# A nanobody against a Streptomyces nitroreductase, substitution by substitution

The starting design was a 126-residue nanobody that sat with its third binding loop, CDR3, along a strand of its target, a deazaflavin-dependent nitroreductase from Streptomyces. All structures and binding changes here were computed by a model, and none was measured.

Target sequence: MAGVLRRDLLLTTRGRKSGLLRRAALAYVRDEDAYVLTASNAGADRHPVWYLNMLATPEVTLQVGAATFPATARPATEAESARLWPEVVAAMPSYAAYRTATTREIPLVLVTPTGRAS

Starting design: EVQLVESGGGLVQPGGSLRLSCAASGRTDEINVMAWYRQAPGKGRELVAGISSTGVTKYADSVKGRFTISRDNAKNTLYLQMNSLRPEDTAVYYCAATTIELSIFPPLKAEYFDYWGQGTLVTVSS

With each chain numbered sequentially, rather than by antibody convention, the binder's Glu101 and Ser103 made backbone-to-backbone hydrogen bonds with the target strand around Ala25. Nonpolar side chains gathered nearby, and the binder's Lys109 and Asp114 formed salt bridges with target Asp8 and Arg23. Each trial altered the best design so far, which I'll call the parent.

## Trial 1: E101T/F105H

The binder's Glu101 hydrogen-bonded to the backbone of target Val49 and Trp50, while its Phe105 rested on target Ser94 and Tyr95. With E101T/F105H, predicted binding was probably looser than the parent's. The variant could not be placed reliably, so contacts offered no explanation, and neither substitution could be blamed alone.

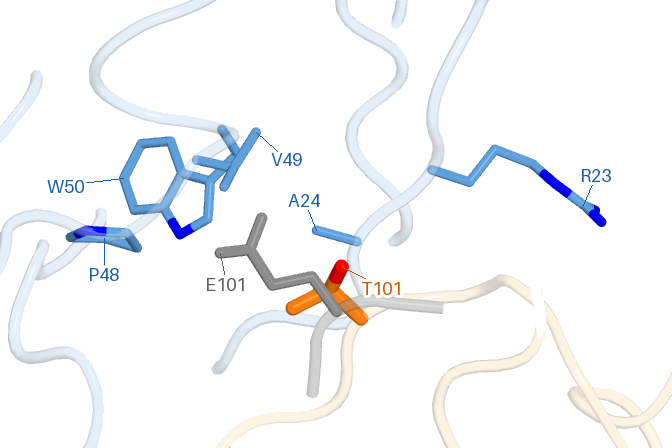
E101T, with the old side chain gray, the new one orange, and target Arg23, Ala24, Pro48, Val49 and Trp50 blue. Here and below, any dashes link polar atoms that lie close in one sampled model; the text counts only contacts that most of the models share.

## Trial 2: V56G/P106L

Val56, in the binder's CDR2, touched target Ala42, and Pro106, in CDR3, lay against target Leu26 and Ala27. The model said V56G/P106L strengthened the interface, and the variant became the parent. Gly56 made no lasting contact, while Leu106 reached target Asp8, Ala25 and Leu26. Leucine may have covered the strands better, though its effect was not isolated.

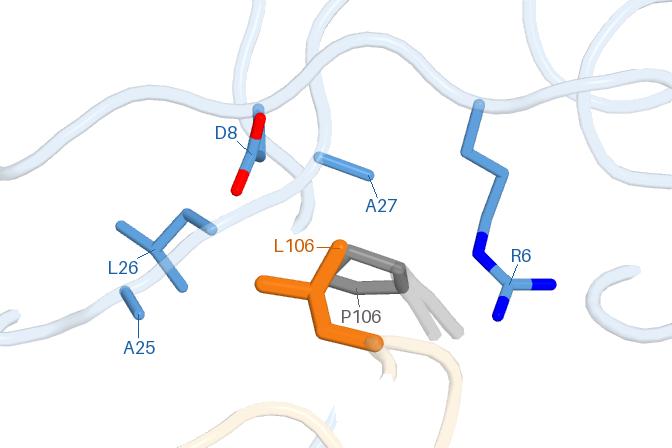
P106L beside target Arg6, Asp8, Ala25, Leu26 and Ala27.

## Trial 3: I100Q

The binder's Ile100 lay across target Arg23, Ala24 and Ala25. When I100Q was assessed, it was predicted to bind far less strongly than the parent. No dependable pose emerged, but a polar amide plausibly made a poor substitute for a hydrocarbon on this alanine-rich stretch.

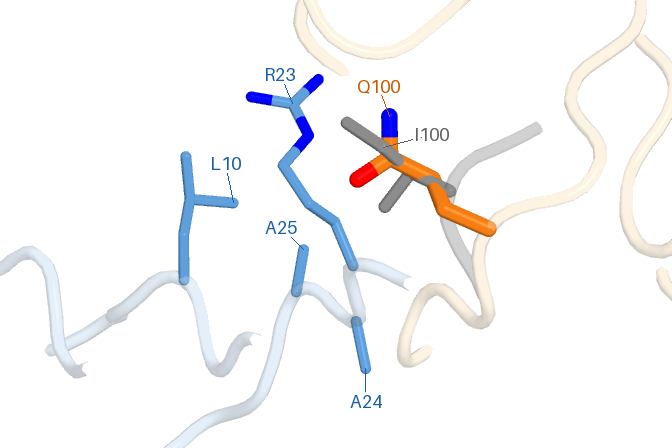
I100Q with target Leu10, Arg23, Ala24 and Ala25.

## Trial 4: I100L/L102F

I100L/L102F changed that same isoleucine along with the binder's Leu102, which only grazed target Ala25. The computed effect was reduced engagement, so the parent stayed. Leu100 kept the old contacts and added target Leu10, Phe102 settled on Ala25, and the binder's Leu106 reached target Ala27. These added contacts did not explain the loss; perhaps one or both new shapes fitted less comfortably.

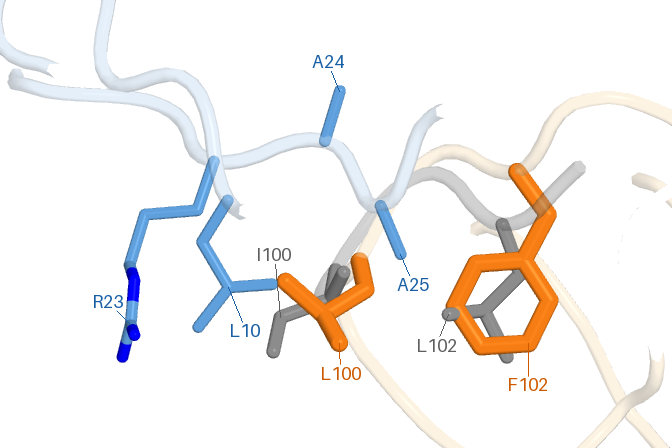
I100L/L102F against target Leu10, Arg23, Ala24 and Ala25.

## Trial 5: E101V

E101V replaced the binder's glutamate, which paired backbones with target Arg23 and Ala25, touched Ala24 and Val49, and hydrogen-bonded to Val49 and Trp50. The model flagged it as probably looser than the parent. Val101 kept the strand pairing and Ala24 but lost both Val49 and Trp50. Those target residues lay in a helix, where exposed backbone NH groups would welcome a carboxylate, and valine's inability to accept their hydrogen bonds likely explained the cost.

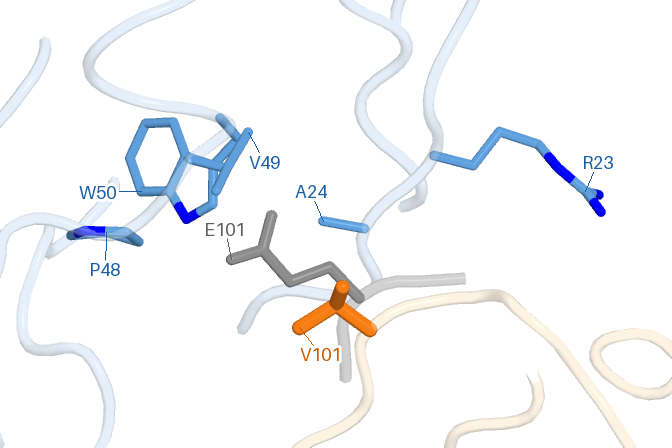
E101V among target Arg23, Ala24, Pro48, Val49 and Trp50.

## Trial 6: L106W/Y112F

The binder's Leu106 touched target Asp8, Ala25 and Leu26, while its Tyr112 hydrogen-bonded to Asp8 and leaned on target Leu10 and Ala25. According to the model, L106W/Y112F weakened the interface. Trp106 spread further, onto target Arg6 and Ala27, whereas Phe112 kept Leu10 and Ala25 but let go of Asp8. Either that lost contact or excess bulk at 106 could have been responsible.

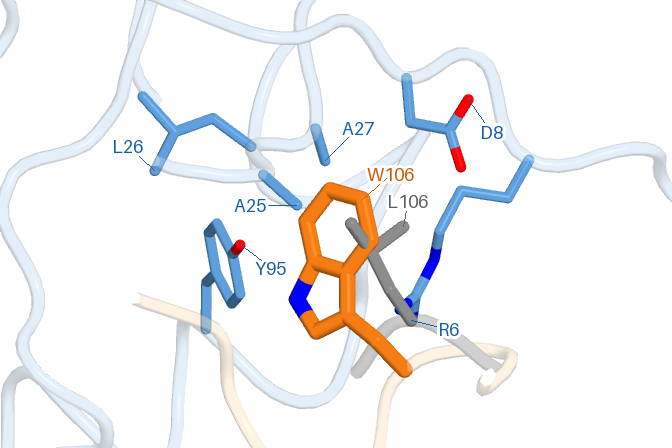
L106W with target Arg6, Asp8, Ala25, Leu26, Ala27 and Tyr95.

## Trial 7: E101R/L106W

E101R/L106W again replaced the binder's leucine on the target strands, and reversed the charge of the glutamate that held target Val49 and Trp50. This variant was expected to bind much less strongly than the parent. Its pose was uncertain. Arginine, a hydrogen-bond donor, would presumably suit backbone NH groups badly, although the tryptophan may also have contributed.

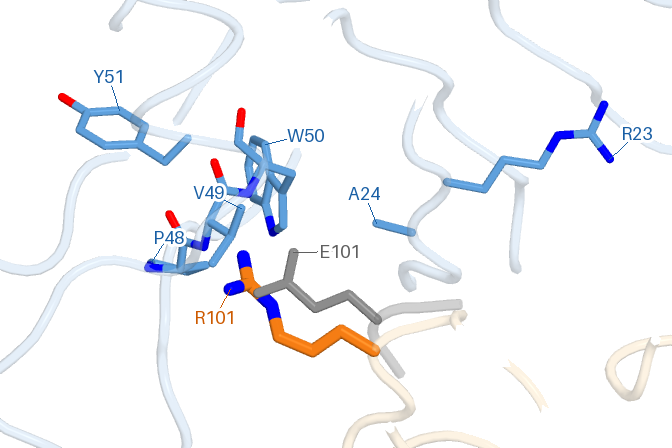
E101R, laid onto the parent's pose, near target Arg23, Ala24 and Pro48 through Tyr51.

## Trial 8: E101L

E101L put a nonpolar side chain of roughly glutamate's size where the binder met target Val49 and Trp50. Predicted engagement fell far below the parent's. Like valine, Leu101 kept the strand pairing and target Ala24 but lost the helix, suggesting that size could not stand in for the carboxylate. The contacts did not show why leucine cost more than valine.

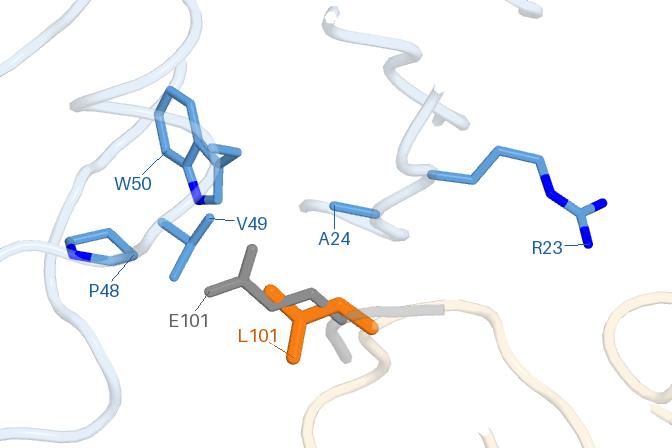
E101L beside target Arg23, Ala24, Pro48, Val49 and Trp50.

## Trial 9: S103D

S103D added a charge at the binder's Ser103, whose backbone paired with target Ala25. Its modelled binding was probably indistinguishable from the parent's, and it was not kept. Asp103 exchanged that backbone bond for a hydrogen bond to target Tyr98, and the binder's Glu101 picked up target Pro48. The gains and the loss may have cancelled.

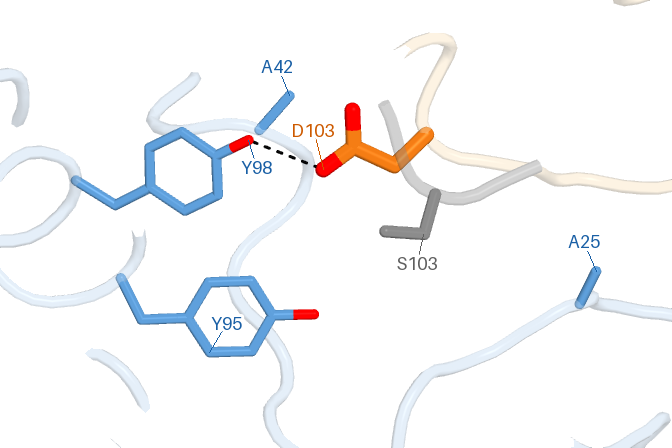
S103D with target Ala25, Ala42, Tyr95 and Tyr98.

## Trial 10: Y112W

Y112W enlarged the binder's Tyr112, which hydrogen-bonded to target Asp8 and covered Leu10 and Ala25. The model reported a stronger interface, making this variant the parent. Trp112 lacked the hydrogen bond but pressed against all three residues. Elsewhere, the binder's Glu101 gained target Pro48, and its Leu106 gained target Ala27. A broad ring across the strands apparently mattered more than the hydroxyl's bond.

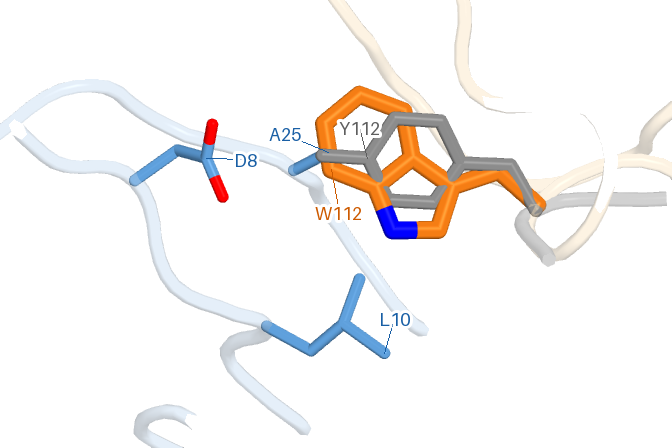
Y112W against target Asp8, Leu10 and Ala25.

## Trial 11: W112K

W112K exchanged that ring, lying on target Asp8, Leu10 and Ala25, for a positive side chain near the aspartate. On assessment, the variant was predicted to bind far less strongly than the parent. Lys112 found no stable partner, and the nanobody shifted. The binder's Ile100 lost target Leu10, its Leu102 lost Ala25, and its Lys109 lost the bridge to Asp8. New contacts from binder Thr54, Ser103 and Ile104 to target Asn41, Ala25 and Ala42, respectively, did not compensate. The ring had probably helped seat the whole loop.

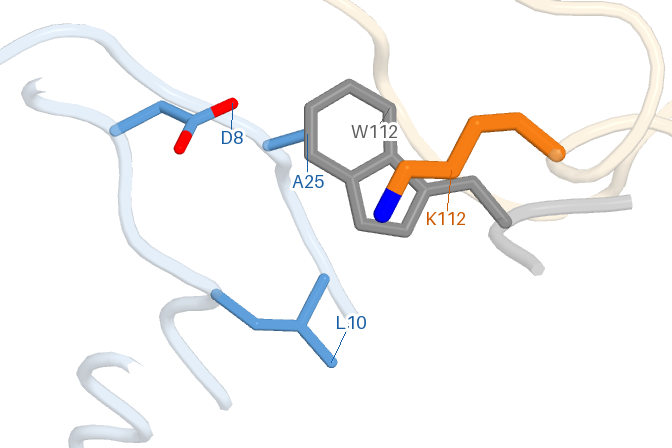
W112K with target Asp8, Leu10 and Ala25.

## Trial 12: F105P

F105P replaced the binder's Phe105, which in this parent rested on Tyr98 in a target helix. Computed engagement was comparable to the parent's, and phenylalanine stayed. Pro105 only brushed Tyr98, so either the aromatic contact was worth little or proline's rigidity made up for it.

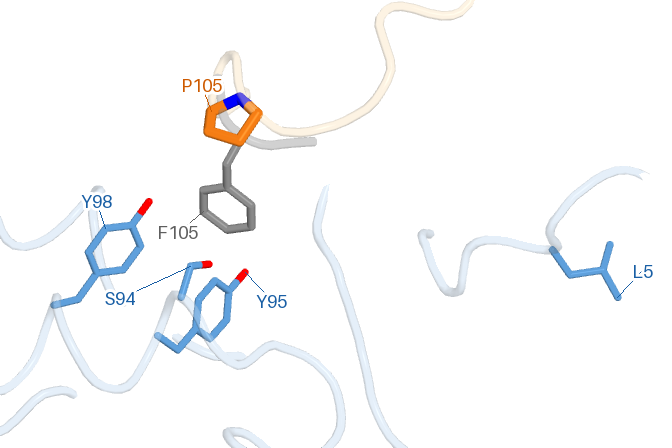
F105P near target Leu5, Ser94, Tyr95 and Tyr98.

## Trial 13: L102I

L102I moved a branch in the binder's Leu102, which sat on target Ala25. The prediction was probably tighter binding, and the variant became the parent. Ile102 still touched Ala25, but its neighbors gained: Ser103 paired backbones with target Ala25 and touched Leu26, and Ile104 reached target Ala42. Isoleucine branches close to the backbone and favors extended conformations, so it may have aligned the loop with the target strand.

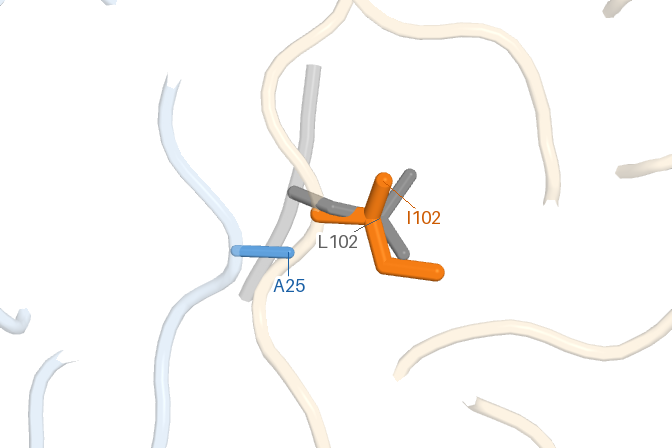
L102I beside target Ala25.

## Trial 14: E30D/D114E

Glu30, in the binder's CDR1, skimmed target Leu20, while the binder's Asp114 bridged to target Arg23. The model said E30D/D114E left the interface about as strong as before, so the parent stood. Asp30 formed a salt bridge with target Arg22, and Glu114 kept the one to Arg23. The new bridge may have earned little because water competes for surface charges.

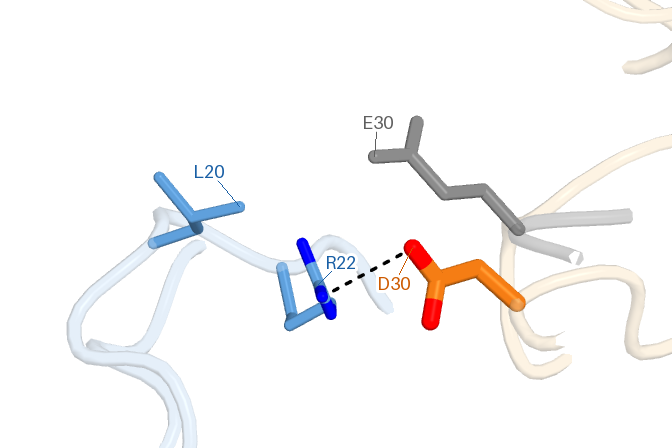
E30D with target Leu20 and Arg22.

## Trial 15: S52Y/G56V

S52Y/G56V enlarged two binder CDR2 residues that had no consistent target contact, returning position 56 to its starting valine. The variant was predicted to bind more strongly than the parent, and both substitutions were kept. Tyr52 and Val56 each just grazed target Ala42. Such light contacts did not explain the gain, and neither substitution could be credited alone.

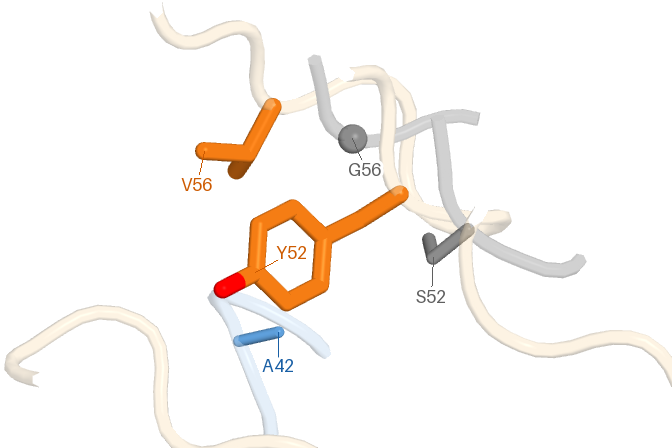
S52Y/G56V near target Ala42.

## Trial 16: E30D/K109R

In this parent, the binder's Glu30 formed a salt bridge with target Arg22, and its Lys109 formed one with target Asp8. The modelled effect of E30D/K109R was engagement comparable to the parent's, and the pair was not adopted. Both bridges survived. Arg109 also lay against target Arg6, where repulsion between like charges may have offset the extra packing.

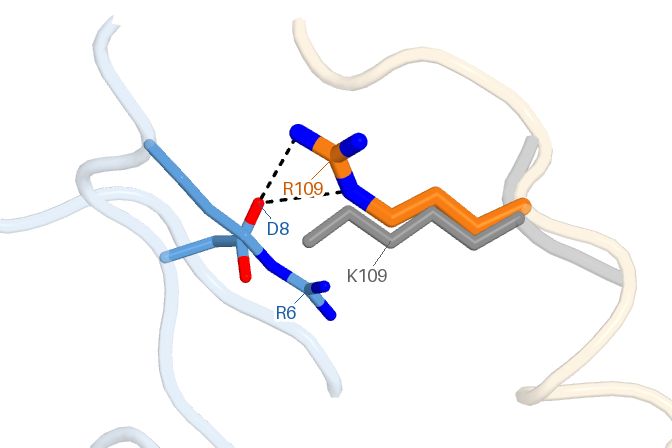
K109R beside target Arg6 and Asp8.

## S52Y/L102I/P106L/Y112W, and what this target wants

The best of the series was the variant from trial 15. It carried S52Y/L102I/P106L/Y112W, had a confidently modelled interface, and ranked far above the start in predicted binding.

Final design: EVQLVESGGGLVQPGGSLRLSCAASGRTDEINVMAWYRQAPGKGRELVAGIYSTGVTKYADSVKGRFTISRDNAKNTLYLQMNSLRPEDTAVYYCAATTIEISIFLPLKAEWFDYWGQGTLVTVSS

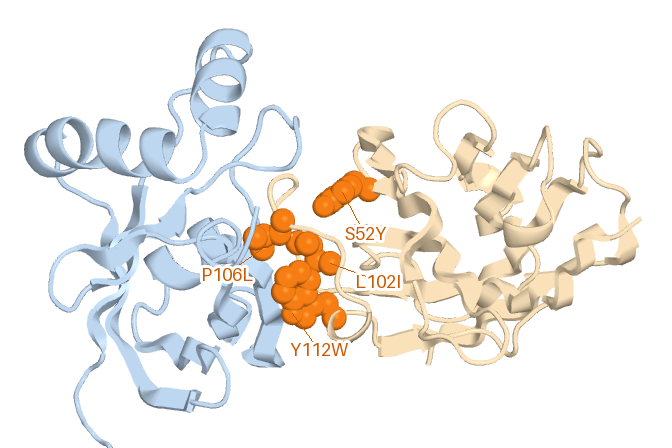
The whole final complex, with the target pale blue, the binder pale orange, and side chains that differ from the start as orange spheres.

The predictions favored a CDR3 that paired its backbone with the target strand at Arg23 and Ala25, with glutamate at binder position 101 reaching the backbone of target Val49 and Trp50. Around that anchor they favored nonpolar cover for the strands: isoleucine at binder positions 100 and 102, and tryptophan at 112 over target Asp8, Leu10 and Ala25. The binder's Leu106, Tyr52 and Val56 also belonged to the best design, though each was tested only within a pair.

There seemed to be more freedom at binder positions 103 and 105. Paired swaps that preserved charge were also tolerated at 30, 109 and 114, opposite target Arg22, Asp8 and Arg23. The predictions argued against giving up the carboxylate at 101, putting a polar amide at 100, or trading the ring at 112 for lysine, and they gave no assurance that extra contacts alone would improve a design.